# Swapping side chains in an antibody against CinA

The target was damage-inducible protein CinA from Alphaproteobacteria, possibly just one domain of it.

Target sequence: MLTSQKLSKKLLEACSNRNMKLLTAESCTGGLLSANITSVAGSSSVFSYGFICYTNESKSKFLNVSNKIINKFGAVSYQTVKQMLTGLCNQAETNTLTIAISGVAGPNRSEAKPVGLVFIGVKISSCKTEAIAELNFGNIERNKIQQKSVYEALKMSLNIIRDTSDYKL

Starting antibody Fv, with heavy and light chains each numbered sequentially: VH: QVQLVESGPGLVQPSQSLSITCTVSGFSLDDYDVHWVRQSPGKGLEWLGVIDGIDFTKYNAAFISRLSITKDNSKSQVFFKMNSLQPNDTAVYYCDRENIYIYALDYWGQGTLVTVSA VL: DVLMTQSPLSLPVSLGDQASISCRSSQTSRYISDNNYLEWYLQKPGQSPKLLIYKNKPDPYGVPDRFSGSGSGTDFTLKISRVEAEDLGVYYCFQHNPTSYTFGGGTKLEIK

Folding the sequences together gives this model.
């Protein structure tokens, strides 16, 4: 069941009203964010494409995330999510909202990071406006971590759009 | 228009449980987080817990052993339950909406006074 | 656990004075890359608290521009450039962080 369709509808309306496009990069959510967004009729006017960069190699290959950054800080880190956003923005048209998610799917044991640690980033391509959150959902079921990640990513997206437009006020 | 209204028992005996219902209107509980805050003469405002749009909860560590927050989206109601009340739990209890666009508690209920008899 | 310390506890003023209220947290939180998610609430006698400031910005709906917020990290300040009678009441700061939602102890703004 897709649990965040109402927030997705609000986000798509906010983007459409601003002629803003939407791109995603997902790791631990496996496409669930994009599925929530596309479950809303008419989403194709706003959402263009997303990446499911589930492995470290795919983050480097498709989003230009540095192997040095992944080796030093891990795939689940502020630094990796920041580079995932940069990779999206480098491909994006102007006025594009980009969303990146990386959380504990724990592929590297040397990171010793807890289940439920998730980094979520949002950035508007034509602005310096950016927000990256470190979230700890605790040791809960994998599907609940994914659902909470999507919920928080949609909230952060709505928040960042409010901060960048005076006509919202 | 956005409104939150708390409905509680008024008077509670020591060691009993408190149940308060927050009825909301003007927004969907699927989309907004609802926080609970109490205010007592000796302690001011005290954050108790939150339930989000997808039913995840977080509680103040001091209350986690006796506090439960649930909701029913179809009735637009949030339910606050706290066990083992003592006289120092006497307070005005509020439910508050977190605004998803600004991350702030933009609407508060009028509050409901709960008195725990001595 | 995070402690939010407000000072002063009571601030007597004359109308027209400038007023300044301090809020200090015992530690910064790691929630969103900017640690400026601190709110200020005003509670007038007999009323529920009302949102006054979020992210150092006054709420544009009904909050005068004589109110301003500043600060980051652990130290935050609310300023009122010219106090009016309607500004009297108790001011609370609130750290808006999922790991440590915490109110300050309050500051009563009153006529001396």
């Amino acid at each position: 069941m897709l649990t965040s369709q109402k927030l997705s509808k609000k986000l798509l309306e906010a983007c459409s009203n601003r002629n803003m496009k939407l791109l995603t990069a997902e790791s631990c959510t496996g496409g669930l964010l994009s599925a929530n967004i596309t479950s809303v009729a008419g989403s194709s006017s706003v959402f263009s494409y997303g990446f499911i960069c589930y492995t470290n190699e795919s983050k480097s290959k498709f989003l230009n995330v540095s192997n040095k950054i992944i080796n030093k800080f891990g795939a689940v880190s502020y630094q990796t999510v920041k580079q995932m956003l940069t990779g999206l923005c480098n491909q994006a048209e102007t006025n594009t909202l980009t969303i990146a998610i990386s959380g504990v799917a724990g592929p590297n044991r040397s990171e010793a990071k807890p289940v439920g640690l998730v980094f979520i980033g949002v950035k508007i391509s034509s602005c310096k406006t950016e927000a990256i959150a470190e979230l700890n959902f605790g040791n809960i079921e994998r599907n609940k971590i994914q659902q909470k990640s999507v919920y928080e990513a949609l909230k952060m997206s709505l928040n960042i759009i409010r901060d960048t437009s005076d006509y919202k006020l | 228009q956005v409104q939150l209204v708390e409905s509680g028992p008024g008077l509670v005996q020591p060691s009993q449980s408190l149940s308060i219902t927050c009825t909301v209107s003007g927004f969907s509980l699927d989309d907004y987080d609802v926080h609970w805050v109490r205010q007592s003469p000796g302690k001011g405002l005290e954050w108790l817990g939150v339930i989000d749009g997808i039913d995840f909860t977080k509680y103040n560590a001091a209350f986690i052993s006796r506090l439960s927050i649930t909701k029913d989206n179809s009735k637009s109601q949030v339910f606050f339950k706290m066990n083992s009340l003592q006289p120092n739990d006497t307070a005005v209890y509020y439910c508050d909406r977190e605004n998803i666009y600004i991350y702030a508690l933009d609407y508060w209920g009028q509050g409901t006074l709960v008195t725990v008899s001595a | 656990d995070v402690l939010m310390t407000q000072s002063p506890l009571s601030l007597p003023v004359s109308l027209g004075d400038q007023a300044s209220i301090s809020c200090r947290s015992s530690q910064t939180s790691r929630y969103i890359s900017d640690n400026n998610y601190l709110e200020w609430y005003l509670q007038k006698p007999g009323q529920s608290p009302k949102l006054l400031i979020y992210k150092n910005k006054p709420d544009p709906y009904g909050v005068p521009d004589r109110f301003s917020g500043s600060g980051s990290g652990t130290d935050f300040t609310l300023k009122i450039s010219r106090v009016e009678a309607e500004d009297l009441g108790v001011y609370y700061c609130f750290q808006h962080n999922p790991t440590s939602y915490t109110f300050g102890g309050g500051t009563k703004l009153e006529i001396k």

Every structure and binding effect here was computed rather than measured, and the predictions may be mistaken.

## Heavy Asp31Gln/Tyr32Ile/Asp52Pro

We began with three heavy-chain swaps. Asp31 had formed a salt bridge with the target's Lys10, Tyr32 had grazed its Tyr151, and Asp52 had paired with its Lys148 beside Tyr151.

The mutant scored far below the starting design, which stayed the parent sequence. It could not be placed reliably on the target. Removing acids that faced lysines was a plausible cause, though proline might also have distorted its loop.

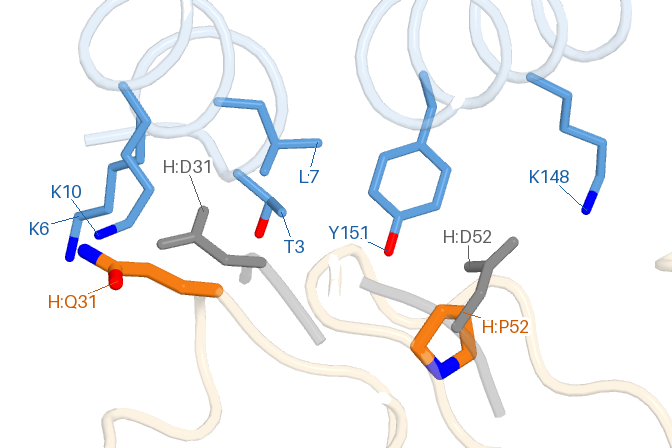
Heavy Asp31Gln and Asp52Pro near the target's Lys10, Lys148 and Tyr151, with old side chains gray, new ones orange and target residues blue. Each close-up shows one of several predicted models, with close polar atoms joined by dashes; the text follows the consensus of the predictions, so the two can differ.

## Heavy Asp31Glu

Next, heavy Asp31, the partner of the target's Lys10, was swapped alone.

This mutant was predicted to bind more tightly and became the parent sequence. Glutamate kept the salt bridge and also lay against the target's Lys6 and Leu7. Its extra methylene probably let it cover more of that helix without giving up the charge.

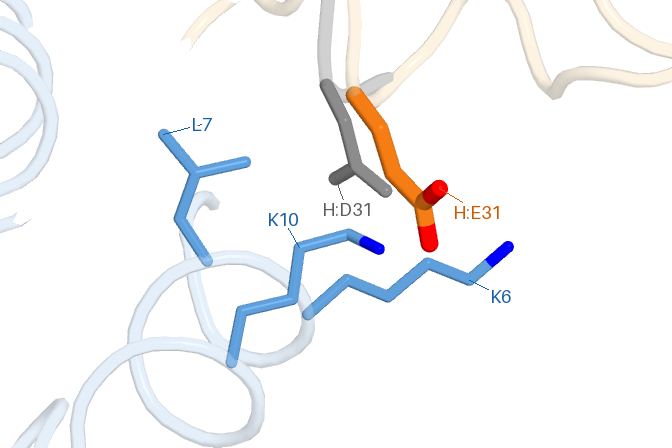
Heavy Asp31Glu with the target's Lys6, Leu7 and Lys10.

## Heavy Asp33Ser and light Ile32Trp/Pro60Arg

Heavy Asp33 had hydrogen-bonded to the target's Tyr151 and paired with its Lys155. Light Ile32 had rested on the target's Ala131 and Ala133, while light Pro60 had skimmed its Arg162.

The prediction came out about level, so the parent sequence stayed. Serine lost both polar links, tryptophan met the target's Ala133 and Met156, and arginine found no lasting partner. New contacts, including heavy Tyr101 against the target's Lys10, may have offset the losses.

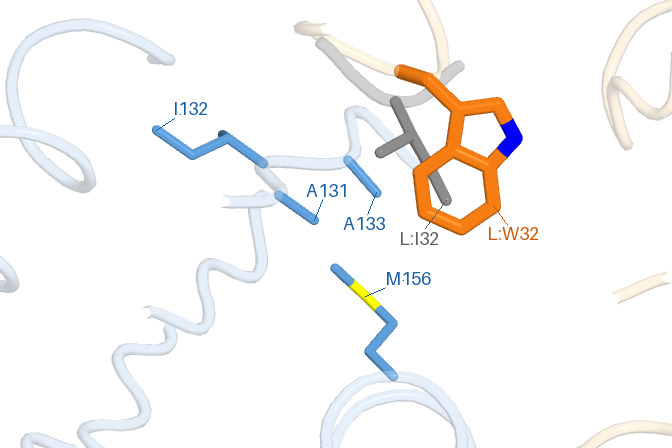
Light Ile32Trp with the target's Ala131, Ala133 and Met156.

## Light Pro60Ala

Light Pro60, with its faint contact to the target's Arg162, was then swapped by itself.

The mutant scored much like the parent sequence and was set aside. Alanine made no persistent contact, suggesting that this position contributed little. Some polar links elsewhere on the light chain disappeared, and the contacts did not explain why that cost nothing.

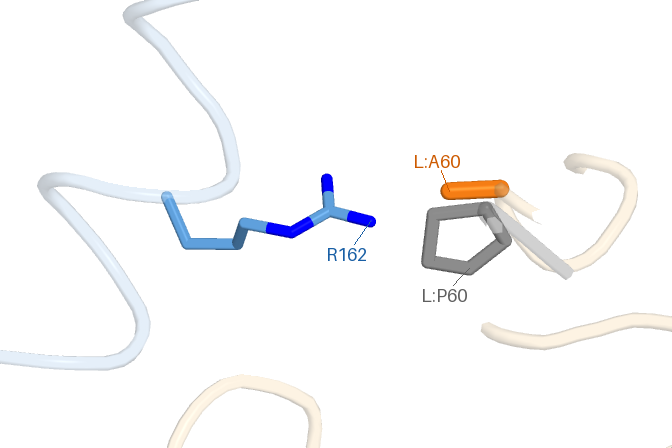
Light Pro60Ala beside the target's Arg162.

## Heavy Asp33Glu/Tyr103Ile and light Ser33Asp

Heavy Asp33 had held the target's Tyr151 and Lys155. Heavy Tyr103 had lain against the target's Lys155 and Asn159 and hydrogen-bonded to its Met156 backbone. Light Ser33 had bonded to the backbone of the target's Glu130 and Ile132.

Together these came out ahead in the prediction, and all were carried forward. Heavy Glu33 kept both polar links and pressed against Tyr151, while heavy Ile103 kept the packing without the hydrogen bond. Light Asp33 traded the backbone bonds for a hydrogen bond to the target's Tyr78 and a salt bridge with its Lys82.

The added charge pair and closer packing may have outweighed repulsion from the target's nearby Glu130 and Glu152, but no swap could be credited alone.

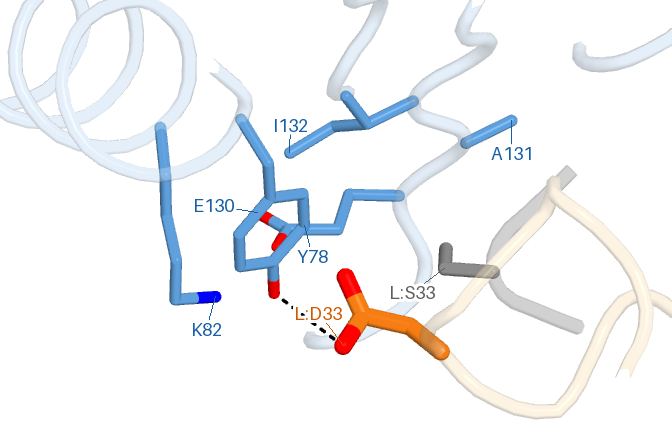
Light Ser33Asp with the target's Tyr78, Lys82, Glu130 and Ile132.

## Heavy Ile100Asp/Ile102Leu and light Tyr31Leu

Heavy Ile100 had nestled against the target's Leu7 and Lys155, and heavy Ile102 against its Arg162. Light Tyr31 had only brushed the target's Ile132 and Ala133.

Predicted binding was much weaker, and the parent sequence stood. Asp100 exchanged its packing for a salt bridge with the target's Lys10. Leu102 stayed on Arg162 and added a backbone hydrogen bond to the target's Asn159, and Leu31 met Ala133. Elsewhere, light Lys57 lost the target's Asp163.

One reading was that a charge suited the greasy spot beside Leu7 poorly: a new salt bridge need not repay lost hydrophobic contact.

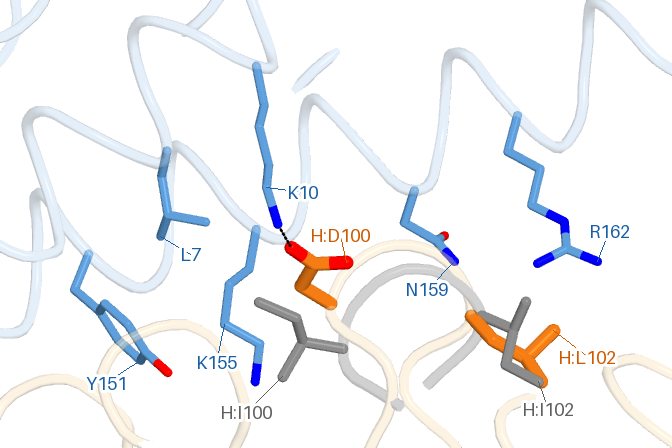
Heavy Ile100Asp and Ile102Leu with the target's Leu7, Lys10, Lys155, Asn159 and Arg162.

## Light Ile32Lys/Asn97Phe/Tyr101Ser

In the parent sequence, light Ile32 had only fleeting contact with the target's Tyr78 and Ile132. Light Asn97 and Tyr101 had no consistent partners.

This mutant scored above the parent sequence and replaced it. Lys32 lay along Tyr78, made a backbone hydrogen bond with Ile132 and formed a salt bridge with the target's Glu134. Light Arg30 and Pro98 gained contacts on the same strand.

Lysine seemed well suited, offering a hydrocarbon stem to the ring and a positive tip to the acid. Phe97 and Ser101 stayed off the target, but might have helped by reshaping the loops.

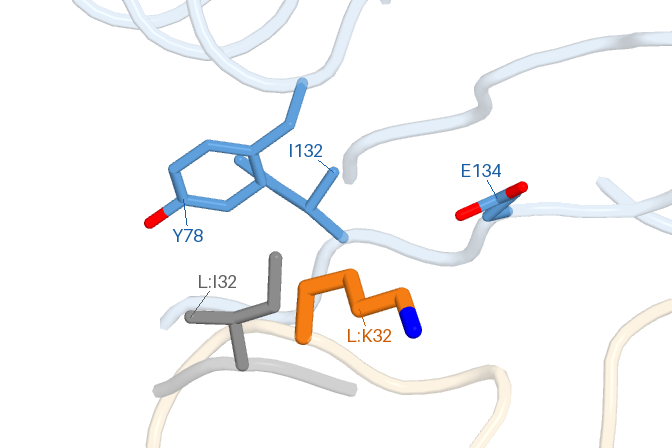
Light Ile32Lys with the target's Tyr78, Ile132 and Glu134.

## Heavy Asp30Tyr/Ile103Tyr and light Pro98Tyr

Heavy Asp30 had paired with the target's Lys6 and bonded through its backbone to the target's Thr3. Heavy Ile103 had touched the target's Asn159. Light Pro98 had sat against the target's Glu134 and shared a backbone hydrogen bond with its Asn136.

The three tyrosines fell far behind in the prediction and were dropped. Tyr30 lost the salt bridge, Tyr103 regained its bond to the target's Met156 backbone, and Tyr98 touched Asn136 without the backbone bond. Heavy Glu98 also lost its salt bridge with the target's Lys155. Replacing the rigid proline may have loosened the light loop, though the blame could not be divided.

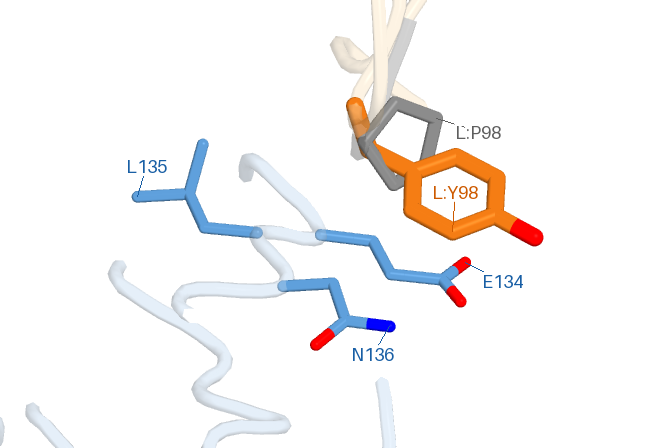
Light Pro98Tyr with the target's Glu134, Leu135 and Asn136.

## Heavy Ser28Thr

Heavy Ser28 had made no regular contact with the target.

Predicted binding was essentially unchanged, and the parent sequence was kept. Threonine found no partner either, although heavy Asp30 settled against the target's Lys6. The added methyl group probably sat outside the interface.

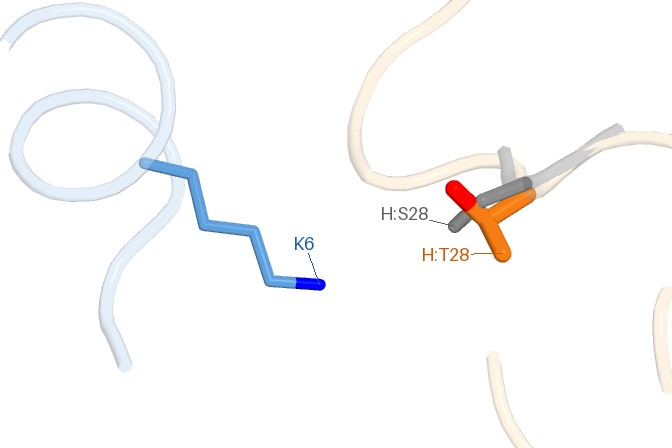
Heavy Ser28Thr near the target's Lys6.

## Heavy Glu33Tyr/Tyr101Met and light Tyr37Leu

Heavy Glu33 had engaged the target's Tyr151 and Lys155. Heavy Tyr101 had spanned the target's Lys10 and Leu158, with a backbone bond to its Asn159. Light Tyr37 had just reached the target's Ala131 and Asn159.

The mutant scored well below the parent sequence, a large drop, and was discarded. Tyr33 hydrogen-bonded to the target's Glu152 but gave up the Lys155 salt bridge. Met101 shifted from Lys10 toward the target's Arg162, and Leu37 lost touch. Heavy Asp30 and Gly53 also let go of the target's Thr3.

Since serine at heavy 33 had been tolerated, crowding by the ring or the other swaps seemed likelier causes than lost charge alone.

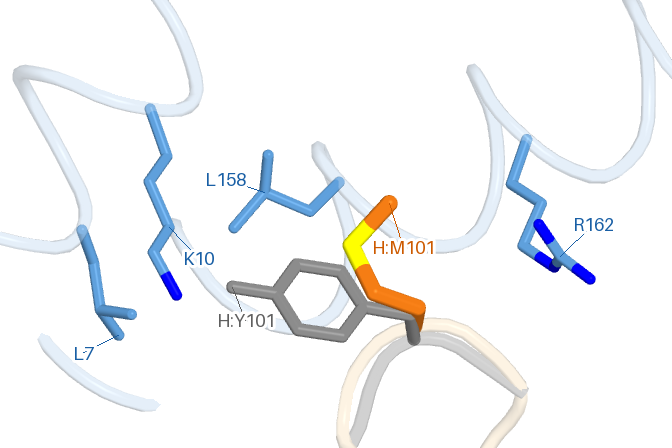
Heavy Tyr101Met with the target's Leu7, Lys10, Leu158 and Arg162.

## Heavy Ser28Asp/Asp30His/Gly53Pro

Heavy Ser28 had been free of the target, while heavy Asp30 had held its Thr3 and Lys6. The backbone of heavy Gly53 had hydrogen-bonded to the target's Thr3 and Tyr151.

The prediction was roughly a tie, leaving the parent sequence in place. His30 kept the Thr3 bond but lost the salt bridge, and Asp28 came within grazing distance of Lys6. Pro53 leaned on Thr3 and Tyr151 in place of bonding to them, and heavy Glu31 lost its salt bridge with the target's Lys10. The compact ring's packing may have compensated, and the Lys6 salt bridge appeared dispensable here.

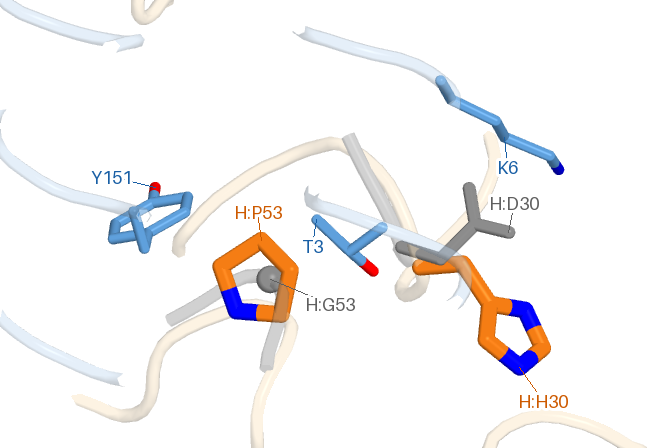
Heavy Gly53Pro and Asp30His with the target's Thr3, Lys6 and Tyr151.

## Heavy Gly53Trp

Heavy Gly53, bonded through its backbone to the target's Thr3 and Tyr151, was then swapped alone.

The mutant was predicted to bind far more weakly and was not kept. Like proline, tryptophan touched both residues without the hydrogen bonds, and the Glu31 salt bridge again disappeared. This time heavy Phe56 also moved from the target's Lys144 toward its Phe137. Bulk was the likely difference, with the large ring displacing the loop.

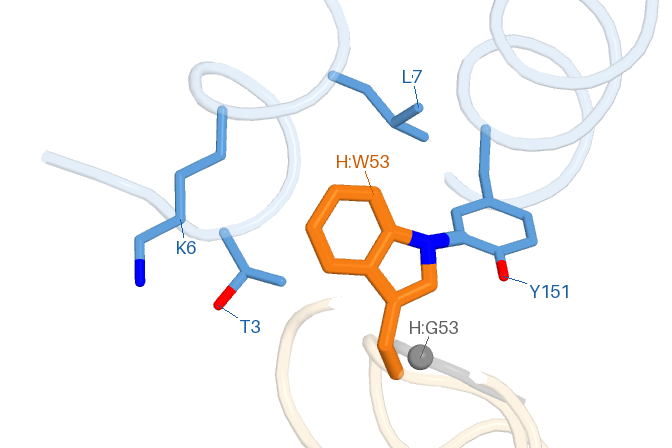
Heavy Gly53Trp with the target's Thr3, Lys6, Leu7 and Tyr151.

## Heavy Glu33Arg/Tyr101Ser and light Asp33Trp

Heavy Glu33 had paired with the target's Lys155, and heavy Tyr101 had covered its Lys10 and Leu158. Light Asp33 had held the target's Tyr78 and Lys82.

This combination came out far behind in the prediction, so the parent sequence remained. No dependable placement emerged. Arginine would have brought positive charge toward Lys155, serine removed an aromatic surface, and tryptophan replaced a small acid, so any of them could have contributed.

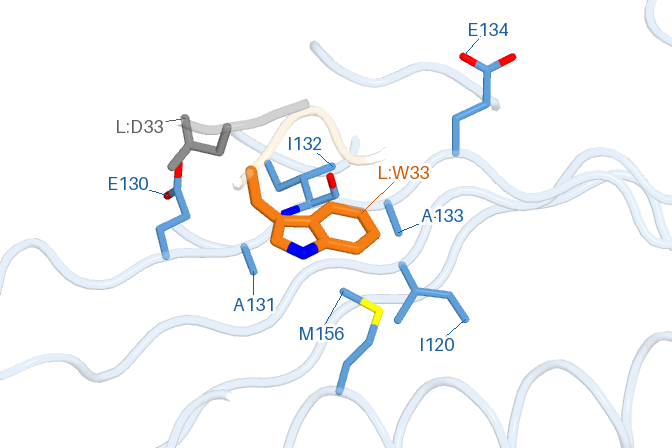
Light Asp33Trp near the target's Glu130 through Glu134, with the mutant overlaid on the parent sequence's pose.

## Heavy Asp52Ser/Phe56Leu and light Lys57Glu

Heavy Asp52 had paired with the target's Lys148, and heavy Phe56 had rested on its Ile140, Lys144 and Lys148. Light Lys57 had held the target's Asp163 by a salt bridge and a backbone hydrogen bond.

The mutant scored far below the parent sequence and was rejected. The antibody sat differently on the target: Ser52 touched only Tyr151, Leu56 moved to Phe137 and Glu152, and Glu57 had no stable partner. Losing charge pairs on both chains, along with the aromatic ring, probably unseated the original arrangement.

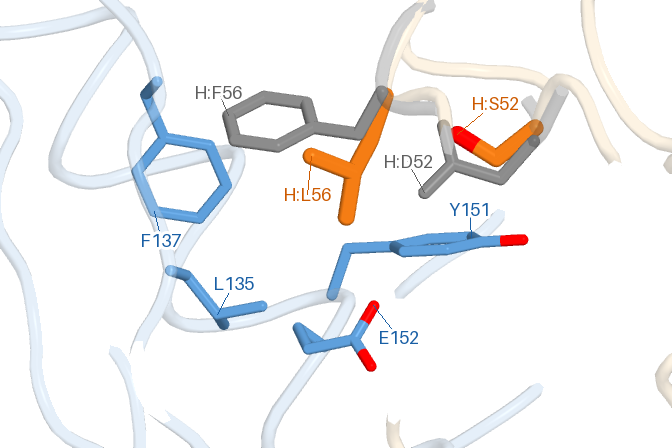
Heavy Phe56Leu and Asp52Ser with the target's Phe137, Tyr151 and Glu152, with the parent sequence overlaid on the new pose.

## Heavy Asp31Glu/Asp33Glu/Tyr103Ile and light Ile32Lys/Ser33Asp/Asn97Phe/Tyr101Ser

These accumulated swaps made the best design, which scored far above the start and had a confidently predicted interface.

Final sequence: VH: QVQLVESGPGLVQPSQSLSITCTVSGFSLDEYEVHWVRQSPGKGLEWLGVIDGIDFTKYNAAFISRLSITKDNSKSQVFFKMNSLQPNDTAVYYCDRENIYIIALDYWGQGTLVTVSA VL: DVLMTQSPLSLPVSLGDQASISCRSSQTSRYKDDNNYLEWYLQKPGQSPKLLIYKNKPDPYGVPDRFSGSGSGTDFTLKISRVEAEDLGVYYCFQHFPTSSTFGGGTKLEIK

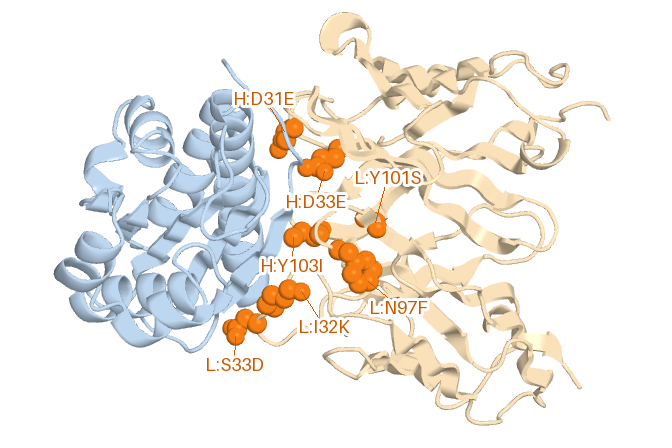
The whole final complex, with the target pale blue, the antibody pale orange and side chains that differ from the start as orange spheres.

So what did this target want? The predictions favored heavy-chain acids facing its lysines: Glu31 at Lys10, Asp52 at Lys148, and Glu33 and Glu98 at Lys155. Between them they favored nonpolar cover, with heavy Ile54 on the target's Tyr151, Phe56 on its Ile140, Ile100 on its Leu7 and Tyr101 on its Leu158.

On the light chain, the favored design set Lys32 against the target's Glu134, Asp33 against its Lys82, and Lys55 and Lys57 against its Asp163. Light Arg30, Lys32 and Pro98 added backbone bonds along the target's Ile132 to Asn136 strand. Heavy 28 and light 60 appeared to matter little.

The clearest thing to avoid was a bulky side chain at heavy 53. Less certainly, since the swaps came in groups, the predictions discouraged large residues at heavy 33, charge at heavy 100, and the loss of heavy Asp52, heavy Tyr101 or light Pro98.